The target is mannose-6-phosphate isomerase.

Target sequence: MKNDNFRTALWTGKFLQLTLMSIEDEIGVEMHPNLDQFIRLEQGEGIIMMGDSRDNLNFRRKVRDAYAIIIPAGIWHNLINTGREPIKLYSIYAPPQHPWGTVHETREDAEENH

Starting antibody Fv, numbered sequentially along each chain: VH: EVQLVESGGGLVQPGGSLRLSCAASGFTFDDYHMNWVRQAPGKGLEWVSYINDSGGSTYYADSVKGRFTISRDNAKNSLYLQMNSLRAEDTAVYYCARDLWDFDPDKFGLGFAYWGQGTLVTVSS VL: DIVMTQSPLSLPVTPGEPASISCRSSQSVLKGNYFNFFDWYLQKPGQSPQLLIYLGSKRFSGVPDRFSGSGSGTDFTLKISRVEAEDVGVYYCMQYLSGYTFGQGTRLEIK

The predicted pose of the binder on its target:
């Protein structure tokens, strides 16, 4: 599946939501209090950052294609692209996070929904 | 031990062509992005070209776009630079360089951790 | 394009004395407010360049602890606490946030 949008909600069910993402610079600092998130990188490399507050992302690990990341509910996180190519990933939210059919062409579009 | 050995340099006339090779050993070649960096005699360093680990993505300095082609053969642990329409300003020592990737979580980035010895290209009429 | 400007371009030092080299970028090289996409390299006479400092401040494997890097965003400094004869060469800064750009080089010499 090809995706060049920052986020495309490909499928939304009662219990799971599948999204595709293309990350040129970063996802942006965020936290989801009532869901867990799974991420699988398909292309690229970066640093996953996690922590107890938006200002203290002290857990940091290198990730690249074929890596998986689990982000528990309530954990602040960001994914920074440290490579030359966009990071391509898919993510599963349990339960769904974004409205059905969401498309954010850019990170700025996603941030405007705040 | 990481080793990078360039070859294929020499004397060539303006408008000519030359192909450089870089033989890699001591690491899993297809895990790493590779670069060419050049240095004109008595001058500083200039980045020339980048190729990602799979060979699917390439980038070039403006000074060489359309004339140079970077490629790799991961089965042969080899990096190449095809140089066409050569000019006097292409005269330089050409280095191949490997990125900084490592299992150490603190070692990342696109910098040039390992360099070959270089091969001299002289373009003169 | 991000321009990297080094100062000084020539640095004569007495062995055992400290040395300091500055590099300024025309725009910030800080990725996502977290990581400086900035390195320091040394090219000794007759040799290939070697990585000294990556991500602005981290010493590469095998680099003596007399070398230290500091700074963030646009202003970076390489310090050598006590210069040794083997430190002679040309020092280059480089950014890789946007393309790859080296500074002009700083030639460190024993006076």

All effects on binding, and the structures behind them, were computed rather than measured.

## Variant 1: VL G32P

VL G32P was predicted to bind far worse than the starting design, which remained the reference. The glycine, in CDR-L1, had only grazed target E26, and with proline the antibody could no longer be placed reliably. Losing so light a contact hardly explains that. More likely, the ring restricted the backbone in a way this loop could not accommodate.

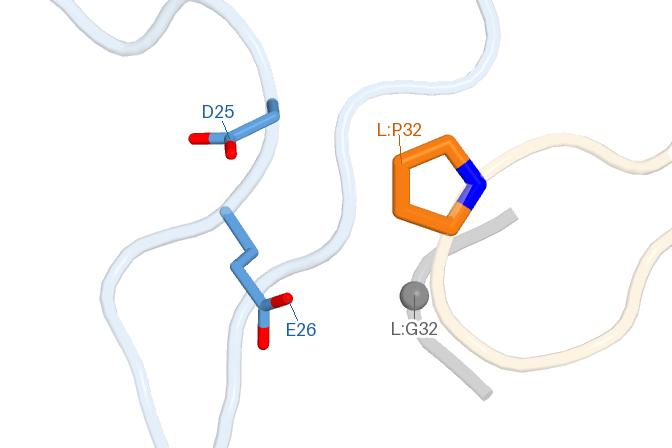
VL G32P near target D25 and E26, with the old side chain in gray, the new one in orange and target residues in blue. The close-ups each come from a single predicted structure, whose polar contacts are dashed; the text counts only contacts that most of the models share.

## Variant 2: VH H33S

VH H33S came out far behind in the prediction and was dropped. In the reference, this CDR-H1 histidine hydrogen-bonded to target E45; the variant had no dependable binding geometry. Serine can also donate a hydrogen bond, but it is much shorter and probably could not reach the carboxylate.

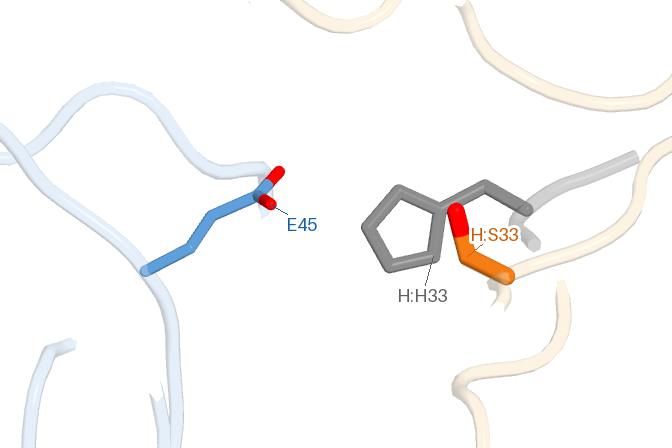
VH H33S beside target E45.

## Variant 3: VH D30S

With VH D30S, predicted binding was essentially unchanged, and the reference kept its aspartate. Neither residue made a lasting contact with the target, so the charge at this CDR-H1 position seemed to matter little.

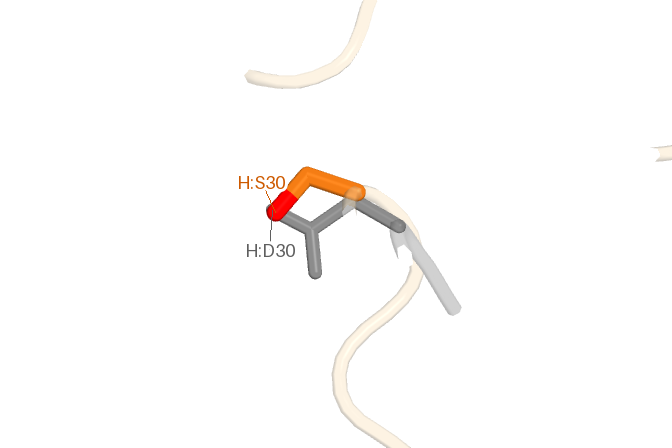
VH D30S, with no target residue near enough to be drawn.

## Variant 4: VH P105L + VL Y100R

VH P105L + VL Y100R was computed to be strongly unfavorable and was not kept. VH P105, in CDR-H3, had brushed target K62, while VL Y100, in CDR-L3, lay against target R84. No reliable complex emerged for the variant. Replacing an aromatic neighbor of R84 with another positive charge could have caused repulsion, though removing the proline may also have altered CDR-H3.

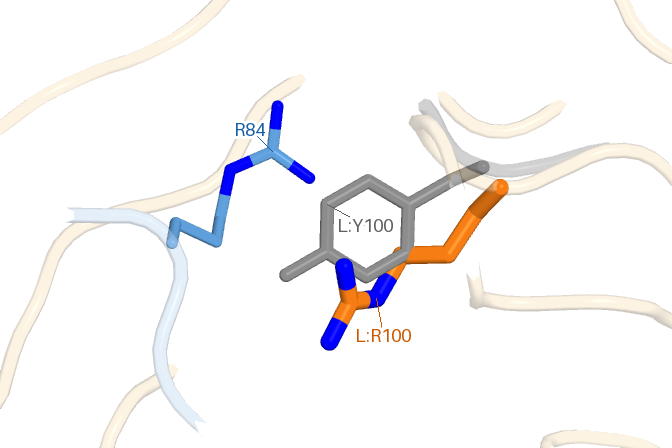
VL Y100R beside target R84.

## Variant 5: VH Y50Q + VL K31N

The pair VH Y50Q + VL K31N fell far behind in the prediction, leaving the reference in place. VH Y50, in CDR-H2, had rested against target R84, and VL K31, in CDR-L1, against target I80. The variant's placement was too uncertain to read new contacts. Glutamine lacks tyrosine's flat ring, and asparagine lacks lysine's reach and charge, so either edit could have been costly.

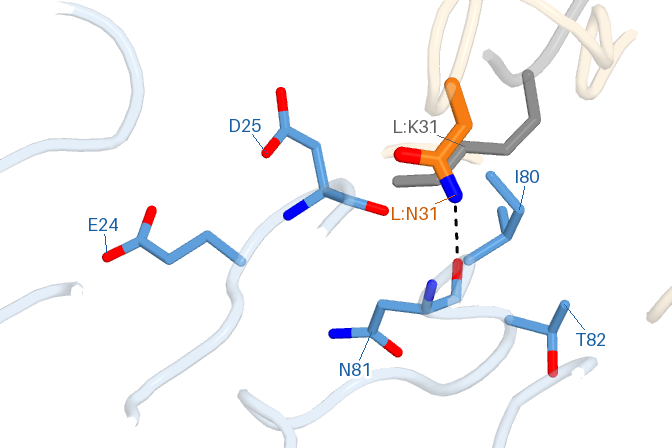
VL K31N with target E24, D25, I80, N81 and T82.

## Variant 6: VH D53Q + VH L110Q + VL F35T

Together, VH D53Q + VH L110Q + VL F35T were predicted to bind much worse, and all were discarded. VH D53, in CDR-H2, had formed a salt bridge with target R64 while sitting near the like-charged target D65. VH L110, in CDR-H3, had covered target G83 and R84, and VL F35, in CDR-L1, had leaned on target I47 and I80.

No binding mode could be trusted afterward. A small polar threonine seems a poor partner for those isoleucines, but its effect could not be separated from the others.

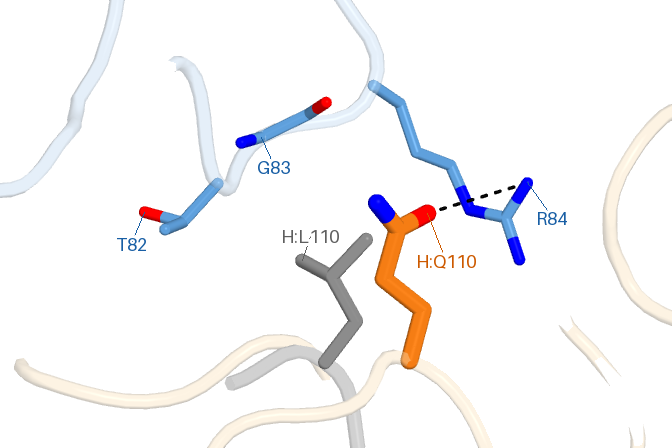
VH L110Q near target T82, G83 and R84.

## Variant 7: VH L110H

VH L110H came out about level in the prediction, so leucine stayed. Histidine kept the contact with target G83, gave up the packing against R84 and hydrogen-bonded to the backbone of T82. The exchange apparently balanced out, suggesting that this position did not strictly require a hydrophobic side chain.

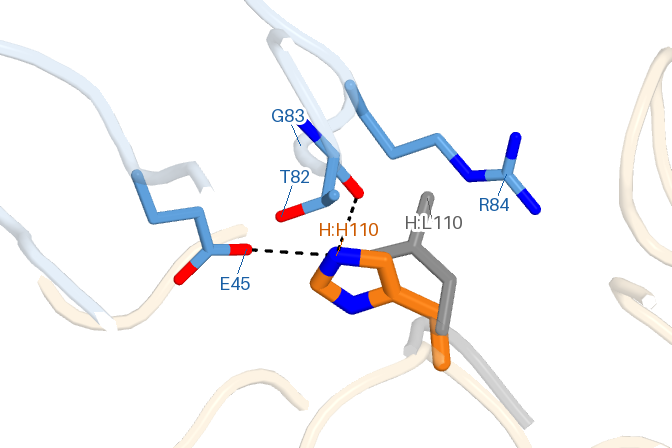
VH L110H with target E45, T82, G83 and R84.

## Variant 8: VH F103Y + VL Y100D

The prediction put VH F103Y + VL Y100D behind the reference, and neither edit was retained. At VH 103, in CDR-H3, both rings only skimmed target K62. VL D100 replaced the tyrosine's packing against target R84 with a salt bridge, and VH W47 also came against that arginine. However, VL Y96 lost its backbone hydrogen bond with R84, and VH S57 lost touch with target E85.

The new charge pair may not have repaid the disturbance around it. Both charged replacements of VL Y100 had now appeared in variants predicted to bind worse, hinting that the ring mattered, although neither was tested alone.

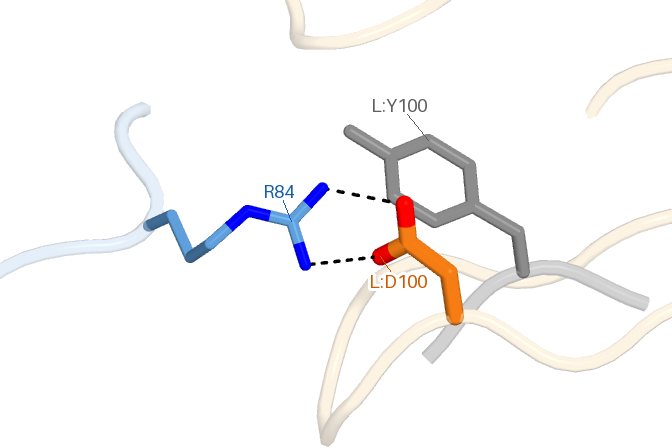
VL Y100D beside target R84.

## Variant 9: VH D31Q + VH Y50G + VL F35E

VH D31Q + VH Y50G + VL F35E was computed to be highly unfavorable, and the starting design remained the reference. VH D31, in CDR-H1, had made a backbone hydrogen bond with target R64. The other edits removed the ring beside target R84 and put a carboxylate where phenylalanine had met target I47 and I80. The complex was too poorly defined to assign contacts, but an empty space beside the arginine and a charge against hydrophobic residues were both plausible liabilities.

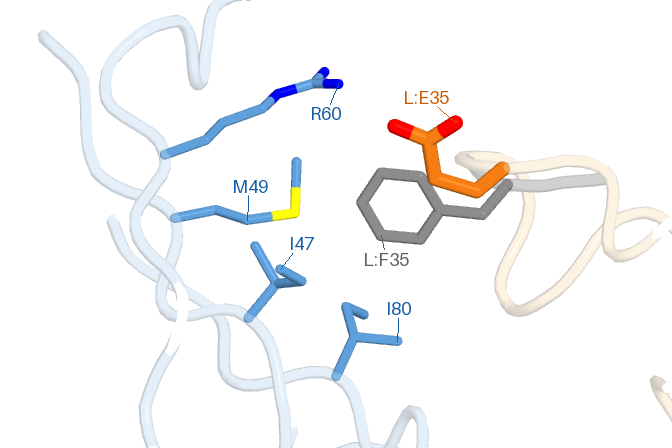
VL F35E, with the variant laid onto the reference pose, near target I47, M49, R60 and I80.

## Variant 10: VH D53K + VL G32A

VH D53K + VL G32A was predicted to bind better and became the reference. The charge reversal switched partners: aspartate had paired with target R64 near D65, whereas lysine formed a salt bridge with D65 and lay along R64 despite their like charges. Its long hydrocarbon stem may have allowed that packing while the amine reached the acid.

VL A32 settled against target I80, which VL K31 ceased to contact. Unlike the earlier proline, alanine presumably added nonpolar surface without overly constraining the loop. Either edit, or both, could have produced the gain.

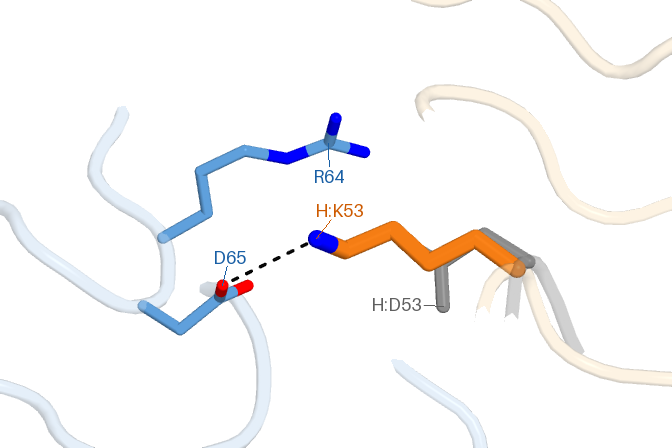
VH D53K with target R64 and D65.

## Variant 11: VH P105D + VL K31R + VL G99S

The combination VH P105D + VL K31R + VL G99S came out ahead in the prediction, and all three edits were carried forward. VH D105 made a backbone hydrogen bond with target K62, which proline had only brushed. In CDR-L3, VL S99 likewise turned glycine's glancing contact with target R84 into a backbone hydrogen bond.

In the preceding reference, VL K31 had a salt bridge with target D25 and a hydrogen bond to the N81 backbone. Arginine preserved the hydrogen bond but packed against D25 instead, and VL A32 gained contact with target E26. The added backbone bonds offer a reasonable explanation, though no edit was isolated.

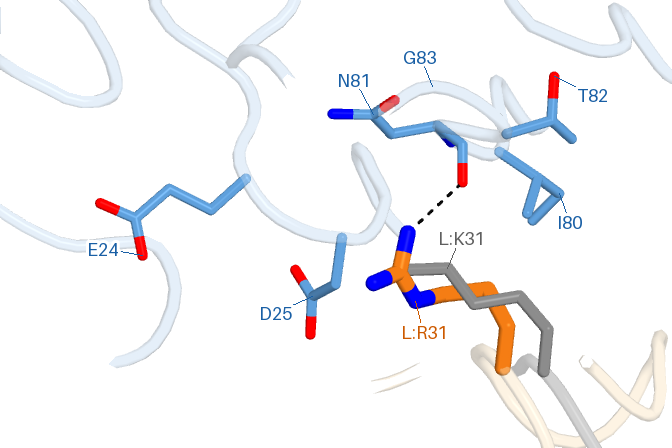
VL K31R with target E24, D25, I80, N81, T82 and G83.

## Variant 12: VL Y34D

VL Y34D was computed to be unfavorable and was set aside. This CDR-L1 tyrosine had covered target M49 and I80. Aspartate gave up that packing for a salt bridge with target R60, while VH D99 ended up close to the like-charged target E45. The ion pair was apparently worth less than the hydrophobic contact, and the new repulsion may have added to the cost.

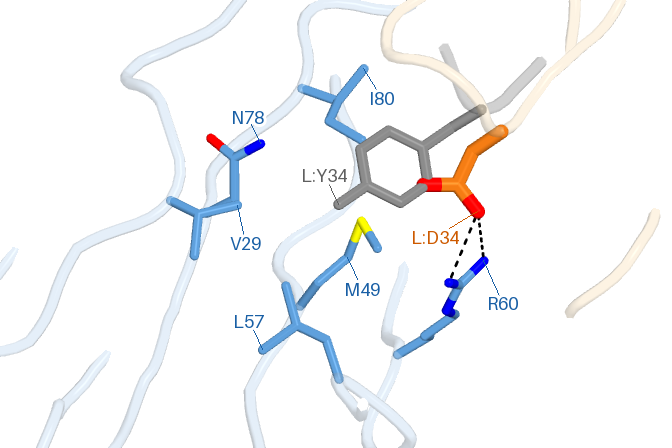
VL Y34D with target M49, R60 and I80 and their neighbors.

## Variant 13: VH L110E + VL Y34L

Predicted binding was worse with VH L110E + VL Y34L, so the reference stood. VL L34 still reached target M49 but not I80, suggesting that a smaller hydrophobe could not span the patch. VH E110 stayed against target R84 and hydrogen-bonded to its backbone, but lost G83 and brought a negative charge near target E45.

Elsewhere, VH F103 gained contact with target Y67, VL A32 left E26, and VL Y96 and S99 lost their backbone hydrogen bonds with R84. The blame could not be divided between the edits.

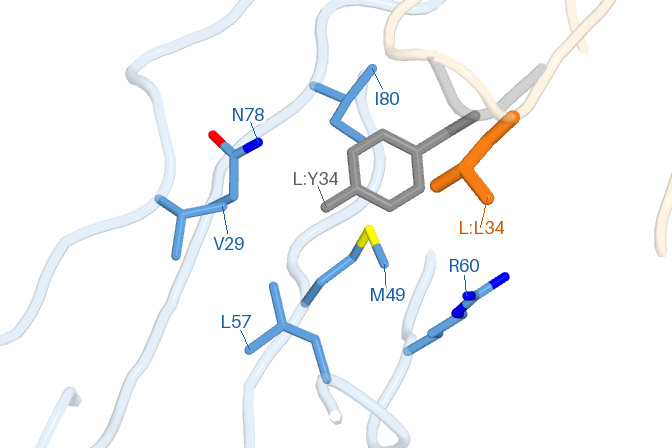
VL Y34L with target M49, R60 and I80 and their neighbors.

## Variant 14: VH Y32V

VH Y32V came out ahead in the prediction and became the reference. Neither tyrosine nor valine at this CDR-H1 position held a steady contact with the target, so the effect was probably indirect. In CDR-H3, VH F103 came against target Y67 and VH D105 added a salt bridge with K62, while VH F108 moved off K62. The smaller side chain may have let that loop resettle, but the contacts do not show how.

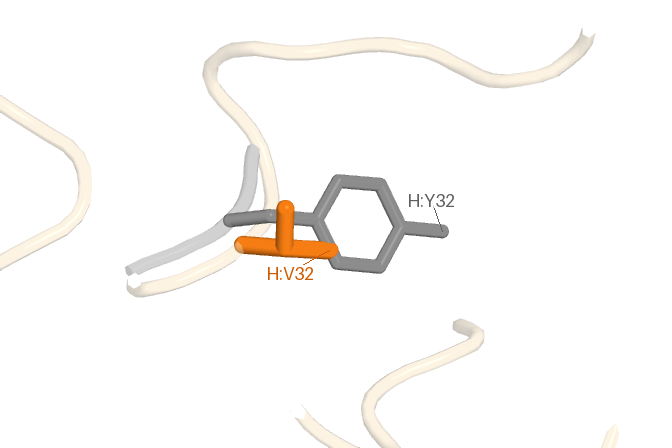
VH Y32V, with no target residue within drawing range.

## The final design

This last reference was the best design overall, carrying VH Y32V + VH D53K + VH P105D + VL K31R + VL G32A + VL G99S. It was predicted to bind far better than the start, with a confidently modelled interface.

Final sequence: VH: EVQLVESGGGLVQPGGSLRLSCAASGFTFDDVHMNWVRQAPGKGLEWVSYINKSGGSTYYADSVKGRFTISRDNAKNSLYLQMNSLRAEDTAVYYCARDLWDFDDDKFGLGFAYWGQGTLVTVSS VL: DIVMTQSPLSLPVTPGEPASISCRSSQSVLRANYFNFFDWYLQKPGQSPQLLIYLGSKRFSGVPDRFSGSGSGTDFTLKISRVEAEDVGVYYCMQYLSSYTFGQGTRLEIK

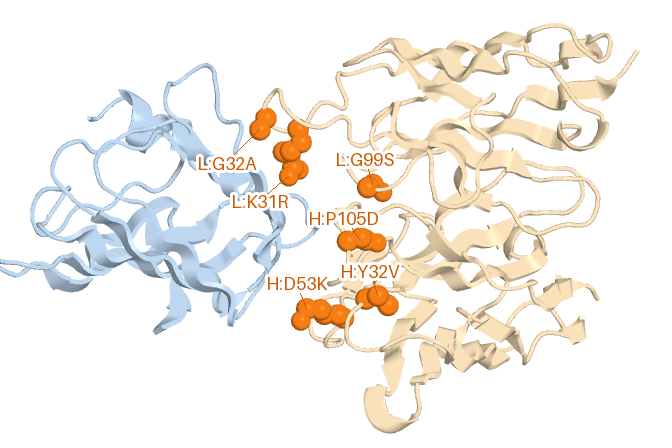
The whole final complex, with the target in pale blue, the binder in pale orange and side chains that differ from the start as orange spheres.

## What this target wants

The predictions favored aromatic cover for the target's hydrophobic strand residues I47, M49 and I80, supplied by VL Y34 and F35, with VH F108 also on I47. Target R84 was surrounded by VH Y50, VH Y59 and VL Y100, with backbone hydrogen bonds involving VL Y96 and S99. Beside it, VH 110 accepted leucine or histidine. VH W101 lay across target K62 and R64, and the CDR-H3 backbone also engaged K62.

Among polar contacts, the predictions favored keeping VH H33 for target E45. The best design also had lysine at VH 53 for target D65, aspartate at VH 105 for K62, arginine at VL 31 by D25 and N81, and alanine at VL 32 against I80, although these arrived in combinations. Away from the contacts, valine was favored over tyrosine at VH 32.

The predictions argued against proline at VL 32, serine at VH 33 and, less certainly, added acids near target E45. They also disfavored trading interface rings for smaller or charged residues, even when the trade bought a salt bridge.